Biochemist: The target is the lysozyme inhibitor LprI N-terminal domain-containing protein from Acetobacter, possibly just one domain of it: MSAILEDRPASFPGLATSHNHPAAISSRIGLLRAQNEILLQHAEALERYREACAASENPEGASAWHRLANLARNEAHWFSFRADVLEDSAKHILEPKKCA

The starting binder is an antibody Fv: VH: EVQLVQSGAEVKKPGASVKVSCKASGYTSTGSSMHWVRQAPGQGLEWMGRITLNNGNTNYAQKFQGRVTMTRDTSISTAYMELSRLRSDDTAVYYCARGSLIYWGQGTLVTVSS VL: QSVLTQPPSVSEAPRQRVTISCSGSSSNIGDNPVHWYQQLPGKAPKLLIYYNDKRRAGVSDRFSGSKSGTSASLAISGLQSEDEADYYCAAYDYILNEDVFGGGTKLTVL

In silico complex, binder last:
Amino acid sequence: MSAILEDRPASFPGLATSHNHPAAISSRIGLLRAQNEILLQHAEALERYREACAASENPEGASAWHRLANLARNEAHWFSFRADVLEDSAKHILEPKKCA
Amino acid sequence: EVQLVQSGAEVKKPGASVKVSCKASGYTSTGSSMHWVRQAPGQGLEWMGRITLNNGNTNYAQKFQGRVTMTRDTSISTAYMELSRLRSDDTAVYYCARGSLIYWGQGTLVTVSS
Amino acid sequence: QSVLTQPPSVSEAPRQRVTISCSGSSSNIGDNPVHWYQQLPGKAPKLLIYYNDKRRAGVSDRFSGSKSGTSASLAISGLQSEDEADYYCAAYDYILNEDVFGGGTKLTVL
């Protein structure tokens, strides 16, 4: 899936302006971070299968699980980065101004 | 405005440990990570690791595995990096950075000399 | 040694254009966005360009970034003396599971 991501979207979500409600932006950030956590847990599970294949002297199987773990980590990093950039671009909306 | 303020400079002897703190202020979600990056005098930037602030999960660069410990205390918005068994080539400025290396602290000079 | 390769230094005359290259591999620049940092002497690094070609707010449009294959480039046009700094490229490497930096490029404006 992610190995063909040369055509990943050029724009980051959350650069929209007047139509973004703070609660909606916060929910989008939360979903991106949840996706990151799920993918990292998945990568850890895939590494355990890789280790099992290596222990049973199955190098082809070990290599296959390693590639899948790498893809999962790459996707996890994409979601984390997208969440951080969205948070930075929207910080003025998410952080209430103090009264003068 | 997001600000990261680090603890002050330290001088250590070889074999000691150092713990550098990094306090965040302004809007920052606990779902992002705090990274630690060091820079030896006259050298480039070297990524040491990160800690995910809401759950404490860590990822250390292989070079520092076994010597570095990253922690956080969310109640005071502070992250910590501890480097043990110091040697003279650990002399560097240590930076904290948050949000995929978007916001940077001012740096903390750690000098290791006998 | 840095994982990403940058020239140690570049120089050019005022008002001219300079490019700084960054060479990596398929596990970092090939599949992941590249970011560029400026570090003035004695200061912390400052993010200039993120996600290959996007300028952070407040960064002059004289700075631009691009990526092709496993290489990236930072271009600075209209060079000014205040552009003298060290410049670093960075990317995530999914095999190492680490953020990696270039060795840095010192820009001198002659």
């Amino acid at each position: 899936m992610s190995a063909i991501l040369e055509d990943r979207p050029a724009s980051f979500p959350g650069l929209a302006t007047s139509h973004n409600h703070p609660a909606a932006i916060s929910s989008r950030i939360g979903l991106l971070r949840a996706q990151n956590e799920i993918l990292l847990q998945h990568a850890e599970a895939l590494e355990r299968y890789r280790e099992a294949c290596a222990a049973s002297e199955n190098p082809e199987g070990a290599s296959a699980w390693h590639r899948l773990a790498n893809l999962a980590r790459n996707e996890a990093h994409w979601f984390s980065f997208r969440a951080d950039v969205l948070e930075d671009s929207a910080k003025h909306i998410l952080e209430p101004k103090k009264c003068a | 405005e997001v600000q990261l303020v680090q603890s002050g400079a330290e001088v250590k002897k070889p074999g000691a440990s150092v713990k550098v703190s990094c306090k965040a202020s302004g809007y920052t979600s606990t779902g992002s990570s705090m990274h630690w990056v060091r820079q030896a005098p006259g050298q480039g930037l070297e990524w040491m690791g990160r800690i995910t602030l809401n759950n404490g999960n860590t990822n250390y660069a292989q070079k520092f595995q076994g010597r570095v410990t990253m922690t956080r205390d969310t109640s005071i918005s502070t992250a910590y990096m501890e480097l043990s068994r110091l040697r003279s080539d650990d002399t560097a400025v240590y930076y904290c950075a948050r949000g995929s290396l978007i916001y940077w602290g001012q740096g903390t000079l750690v000098t290791v000399s006998s | 040694q840095s994982v990403l390769t940058q020239p140690p230094s570049v120089s050019e005359a005022p008002r001219q254009r300079v490019t700084i290259s960054c060479s990596g591999s398929s596990s970092n620049i090939g599949d992941n966005p590249v970011h560029w940092y400026q570090q003035l002497p004695g200061k912390a690094p400052k993010l200039l360009i993120y996600y290959n070609d996007k300028r952070r707010a407040g960064v002059s449009d004289r700075f631009s970034g691009s990526k092709s294959g496993t290489s990236a480039s930072l271009a600075i046009s209209g060079l000014q003396s205040e552009d003298e700094a060290d410049y670093y490229c960075a990317a995530y490497d999914y095999i190492l599971n680490e953020d990696v930096f270039g060795g840095g490029t010192k820009l001198t404006v002659l």

Where does it sit?

Structural biologist: Mainly along a target helix. The heavy chain (HC) faces acidic Asp84, Glu87 and Asp88, while the light chain (LC) covers Asn70, Asn74, His77, Trp78 and Phe81, plus Phe12 in the N-terminal loop. Binder residues carry HC or LC, the rest are the target's, and numbering is sequential along each chain. All structures and binding outcomes are predictions, resting on a modeled interface score rather than measurement.

Biochemist: What does HC p.Gly99His do?

Structural biologist: Predicted affinity is essentially unchanged, so the parent sequence, our best so far, stays. This CDR-H3 glycine only grazes Asp84. Histidine rests against Asp84 and Glu87 and hydrogen-bonds to the latter, but HC Ile102 loses Asp84, possibly offsetting the gain.

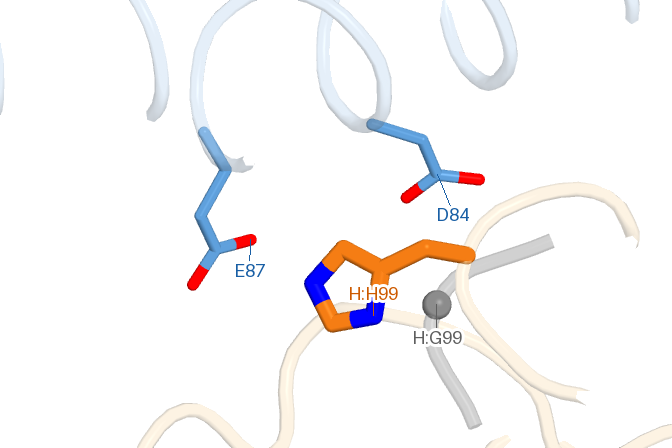
HC p.Gly99His near Asp84 and Glu87, with the old side chain gray, the new one orange and target residues blue. Dashes in these pictures mark polar contacts in a single prediction; the description keeps to bonds found in a majority of the models.

Biochemist: And HC p.Tyr103Arg?

Structural biologist: It is about level by the score and isn't kept. In CDR-H3, tyrosine's packing and hydrogen bond with Asp88 give way to a salt bridge. The carboxylate seems to accept either partner.

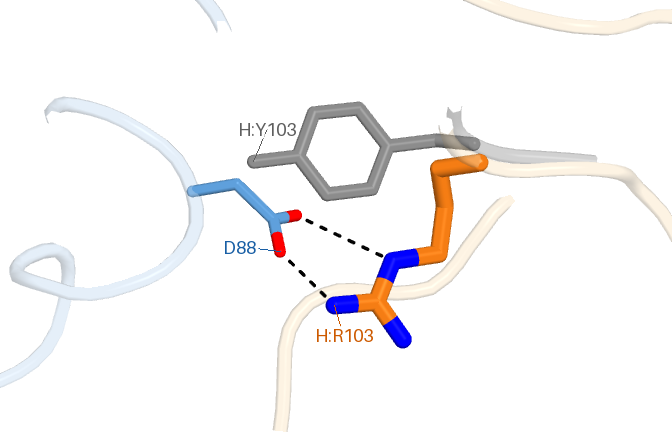
HC p.Tyr103Arg beside Asp88, with the old binder overlaid on the new pose.

Biochemist: How about LC p.Lys54Arg?

Structural biologist: This mutant is expected to be a stronger binder and becomes the parent sequence. Both side chains lie against Phe12 from CDR-L2. Arginine's flat guanidinium can suit an aromatic ring, and LC Asn32 gains a hydrogen bond to Trp78, but the contacts offer no clear cause.

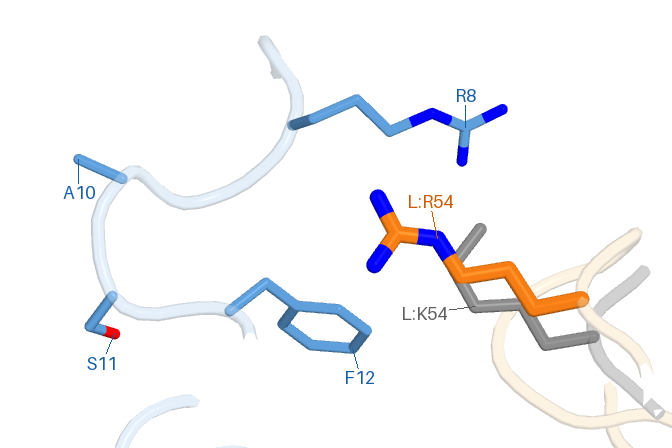
LC p.Lys54Arg with Arg8, Ala10, Ser11 and Phe12.

Biochemist: What about HC p.Gly99His on that background?

Structural biologist: Predicted affinity holds steady, and the edit is left out. Histidine again reaches Asp84 and Glu87, while HC Ile102 loses Asp84 and both HC Ser100 and LC Tyr50 lose Phe81. It looks like an even trade.

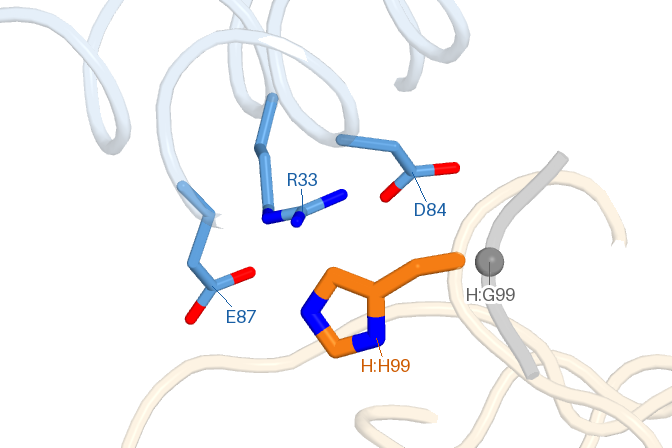
HC p.Gly99His with Arg33, Asp84 and Glu87.

Biochemist: And HC p.Thr28Ile + HC p.Ser32Arg + LC p.Ile95Ala?

Structural biologist: The mutant is far inferior by the score and is dropped. In the parent sequence, CDR-H1's HC Thr28 has no stable contact, HC Ser32 skims Arg33, Asp84 and Glu87, and CDR-L3's LC Ile95 brushes Asn70. The mutant can't be placed reliably on the target, and no single edit can be blamed.

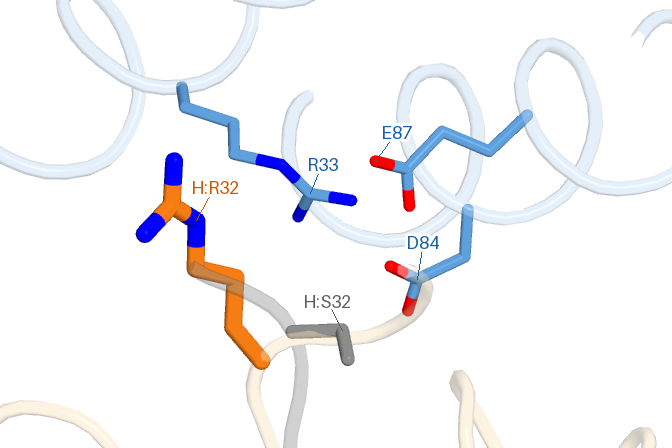
HC p.Ser32Arg with Arg33, Asp84 and Glu87.

Biochemist: What happens with LC p.Tyr94Gln?

Structural biologist: Predicted affinity decreases sharply, so the tyrosine stays. Its ring in CDR-L3 lies against Asn70 and Asn74, whereas glutamine yields no trustworthy pose. I infer that these amides need a broad, rigid surface that a flexible polar chain can't supply.

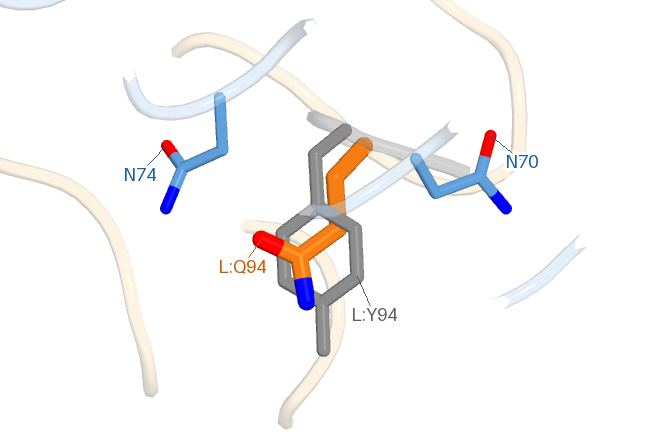
LC p.Tyr94Gln with Asn70 and Asn74.

Biochemist: And LC p.Asp31Gln?

Structural biologist: It is superior by the score, giving a new parent sequence. The CDR-L1 aspartate hardly reaches Asn74 and Trp78, while the longer, neutral glutamine meets Leu5. LC Tyr51 gains Ser11 and a hydrogen bond to the Pro9 backbone, and LC Tyr92 gains Asn74. Closer engagement of the N-terminal loop may outweigh some lost contact with Trp78 and Phe81.

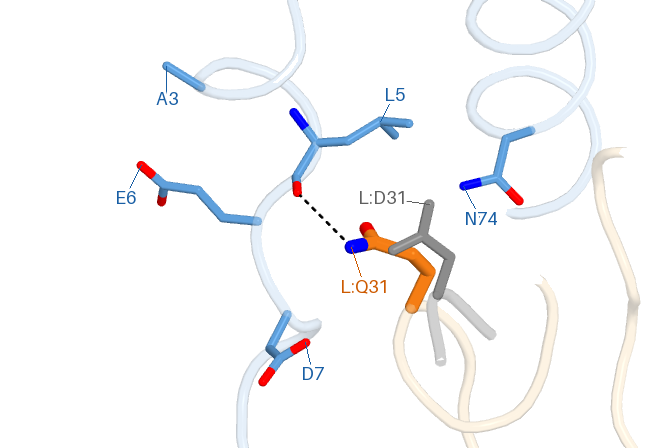
LC p.Asp31Gln with Leu5, Glu6, Asp7 and Asn74.

Biochemist: How does HC p.Gly99His + LC p.Pro33Gly + LC p.Arg54Lys fare?

Structural biologist: Predicted affinity increases, and all three edits carry forward. HC His99 makes its familiar Asp84 and Glu87 contacts. LC Lys54 settles against Phe12, which the arginine now only skirts. Neither residue at LC 33 holds the target, though glycine might loosen CDR-L1, where LC Asn32 gains a hydrogen bond to Arg8 and LC Gln31 leaves Leu5. The credit can't be divided among the edits.

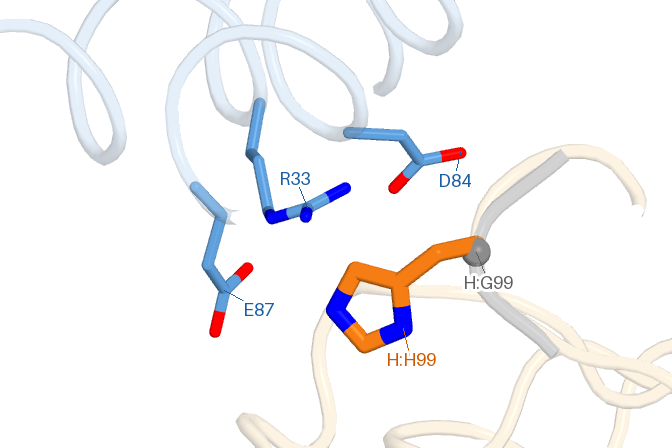
HC p.Gly99His with Arg33, Asp84 and Glu87.

Biochemist: What about HC p.Ser32Arg alone?

Structural biologist: We expect a weaker binder, so it is set aside. Serine sits lightly by Arg33 and Asp84. Arginine forms a salt bridge with Glu37 but presses its positive charge against Arg33, which loses its hydrogen bond to the HC Gly31 backbone. Repulsion and crowding plausibly outweigh the new bonds, including those from HC Thr30.

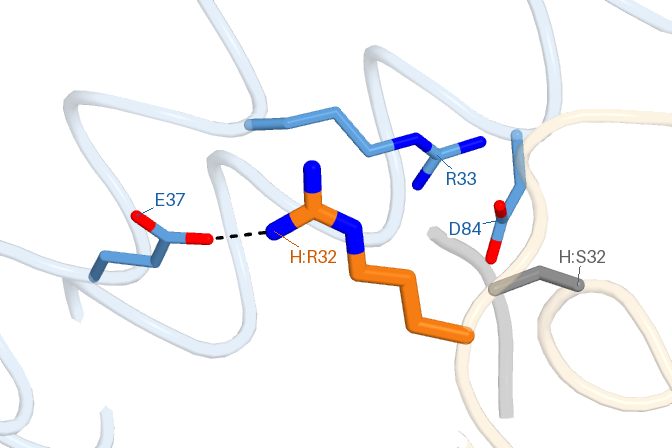
HC p.Ser32Arg with Arg33, Glu37 and Asp84.

Biochemist: And HC p.Ser32Lys + HC p.His99Gly + LC p.Gln31Ser?

Structural biologist: Predicted affinity decreases, and the parent sequence stands. HC Lys32 pairs with Glu87 but also brings positive charge near Arg33, and the HC Gly31 bond goes again. HC Gly99 gives up histidine's hold on Glu87, and LC Ser31 lacks glutamine's current contact with Ile4. Any of these could contribute.

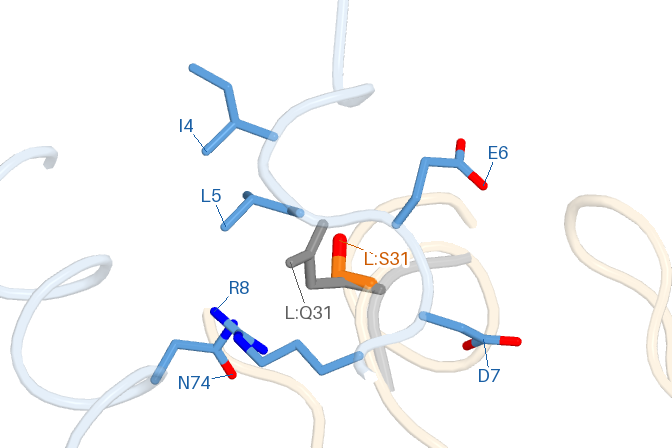
LC p.Gln31Ser with Ile4, Leu5, Glu6, Arg8 and Asn74.

Biochemist: What does LC p.Asn32Gln do?

Structural biologist: The score hardly distinguishes it, and it isn't adopted. Asparagine hydrogen-bonds to Arg8 and Asn74. The longer amide keeps Asn74, bonds to His77 and leans on Trp78, but gives up Arg8, apparently a fair exchange.

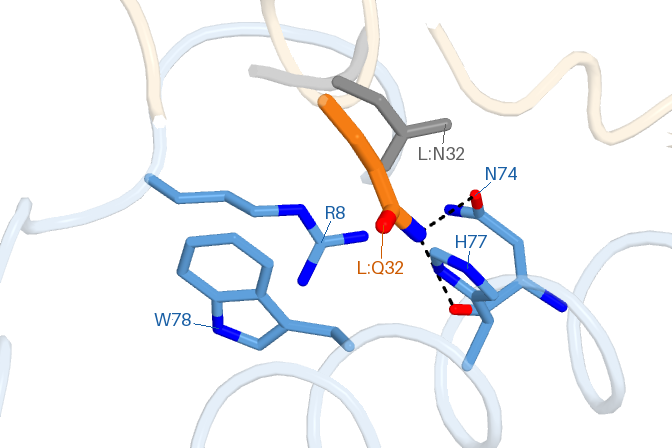
LC p.Asn32Gln with Arg8, Asn74, His77 and Trp78.

Biochemist: And the reversion LC p.Gln31Asp?

Structural biologist: Predicted affinity stays about the same, and glutamine remains. Aspartate loses Ile4 and just brushes Asn74, with the other contacts intact. Glutamine's earlier advantage therefore seems to depend on the surrounding sequence.

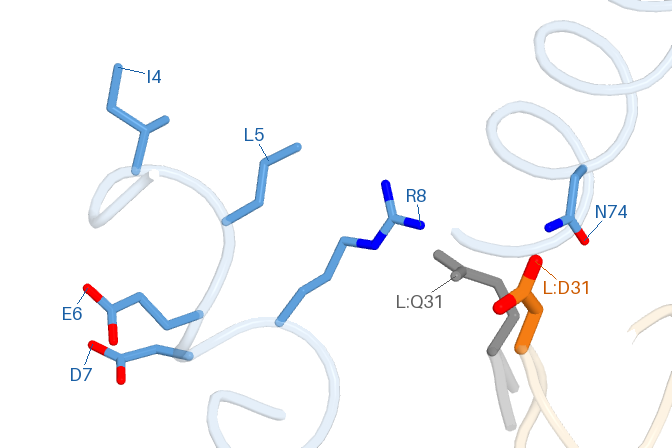
LC p.Gln31Asp with Ile4, Leu5, Glu6, Arg8 and Asn74.

Biochemist: How about HC p.Tyr27Leu?

Structural biologist: It is expected to bind about as well, leaving the parent sequence in place. The CDR-H1 tyrosine lies against Glu87 and Leu94. Leucine makes no lasting contact, and HC Glu1 loses its backbone hydrogen bond to Glu95, suggesting that this edge contributes little.

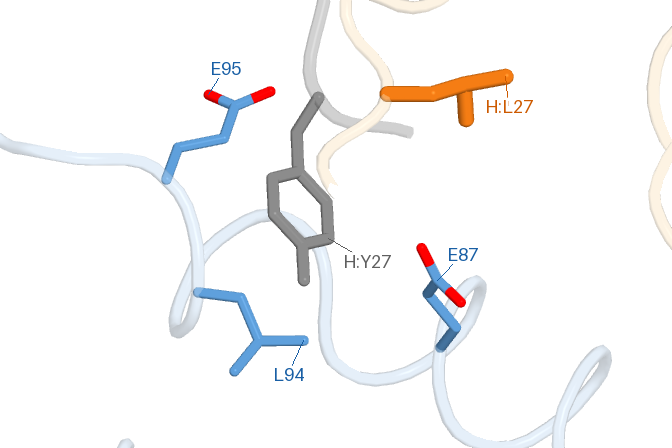
HC p.Tyr27Leu with Glu87, Leu94 and Glu95.

Biochemist: And HC p.Tyr27Val?

Structural biologist: That is comparable by the score too, and isn't retained. Valine loses Leu94 and scarcely reaches Glu87, so the ring again looks dispensable.

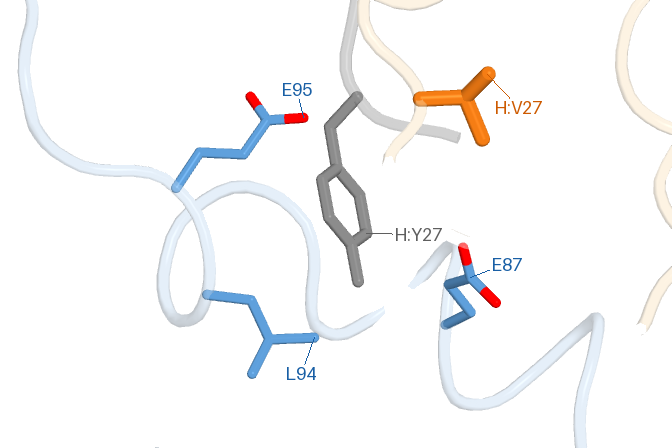
HC p.Tyr27Val with Glu87, Leu94 and Glu95.

Biochemist: What about LC p.Tyr92Ser?

Structural biologist: This mutant is expected to be a weaker binder and is discarded. The CDR-L3 ring covers Asn74 and His77, and serine holds neither. LC Tyr51 also loses Pro9, Ser11 and Phe81, so LC Tyr92 may help seat the light chain more broadly.

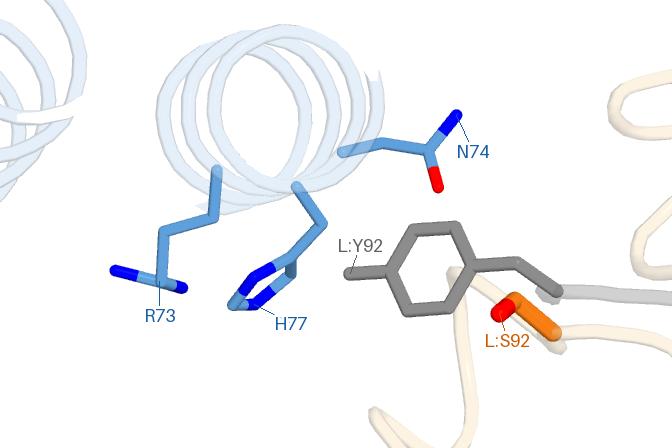
LC p.Tyr92Ser with Arg73, Asn74 and His77.

Biochemist: And HC p.Tyr27Phe + HC p.Ile102Val + LC p.Tyr92Trp?

Structural biologist: It is inferior by the score, so nothing carries forward. HC Phe27 loses Glu87 and Leu94, and the shorter HC Val102 keeps Asp88 but loses Val85. LC Trp92 still covers His77 and hydrogen-bonds to Asn74, yet LC Tyr51 releases Pro9 and Ser11. Since HC 27 tolerates other replacements, I suspect the other two edits, though neither is isolated.

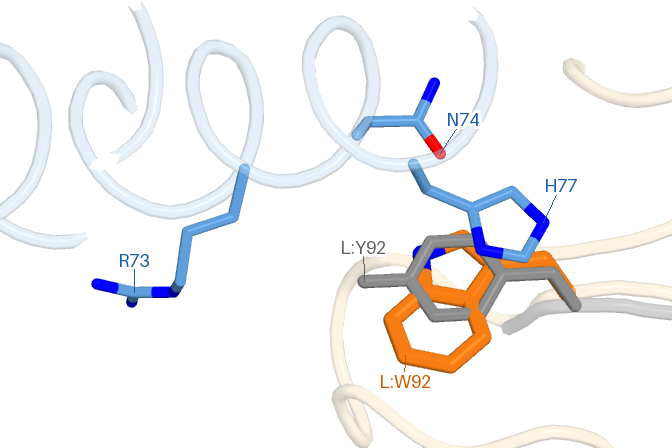
LC p.Tyr92Trp with Arg73, Asn74 and His77.

Biochemist: Which design comes out best?

Structural biologist: The one carrying HC p.Gly99His + LC p.Asp31Gln + LC p.Pro33Gly, with LC Lys54 restored. It has a confidently modeled interface and is expected to be a much stronger binder than the start.

Its sequence is: VH: EVQLVQSGAEVKKPGASVKVSCKASGYTSTGSSMHWVRQAPGQGLEWMGRITLNNGNTNYAQKFQGRVTMTRDTSISTAYMELSRLRSDDTAVYYCARHSLIYWGQGTLVTVSS VL: QSVLTQPPSVSEAPRQRVTISCSGSSSNIGQNGVHWYQQLPGKAPKLLIYYNDKRRAGVSDRFSGSKSGTSASLAISGLQSEDEADYYCAAYDYILNEDVFGGGTKLTVL

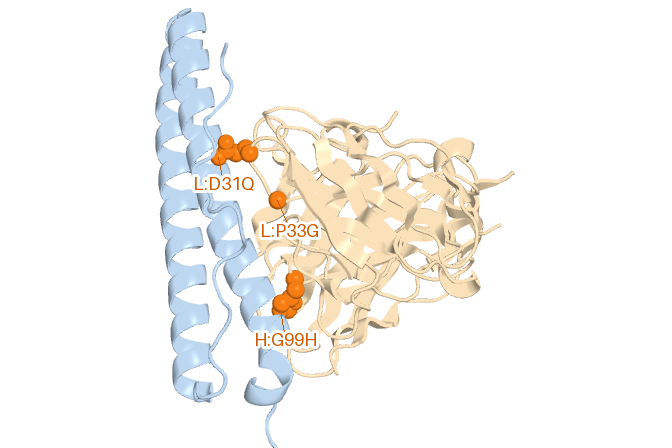
The whole final complex, with the target pale blue, the binder pale orange and side chains that differ from the start as orange spheres.

Biochemist: So what does this target want from a binder?

Structural biologist: The predictions favor aromatic cover along the helix, above all LC Tyr94 over Asn70, Leu71 and Asn74, and LC Tyr92 over Asn74 and His77. LC Tyr50 and LC Tyr51 cover Phe12 and Phe81, though no edit tests them. Asp84, Glu87 and Asp88 are met by polar partners: HC Ser29, HC His99, HC Ser100, HC Tyr103 and LC Arg56, with HC Ile102 against Val85.

An amide at LC 32 suits Asn74, while the benefit of LC Gln31, and of the HC His99 and LC Gly33 combination, may depend on context. HC 27 is permissive. The predictions argue against replacing either CDR-L3 tyrosine with a smaller polar residue, and against a long, positive side chain at HC 32 beside Arg33, even when it gains a salt bridge.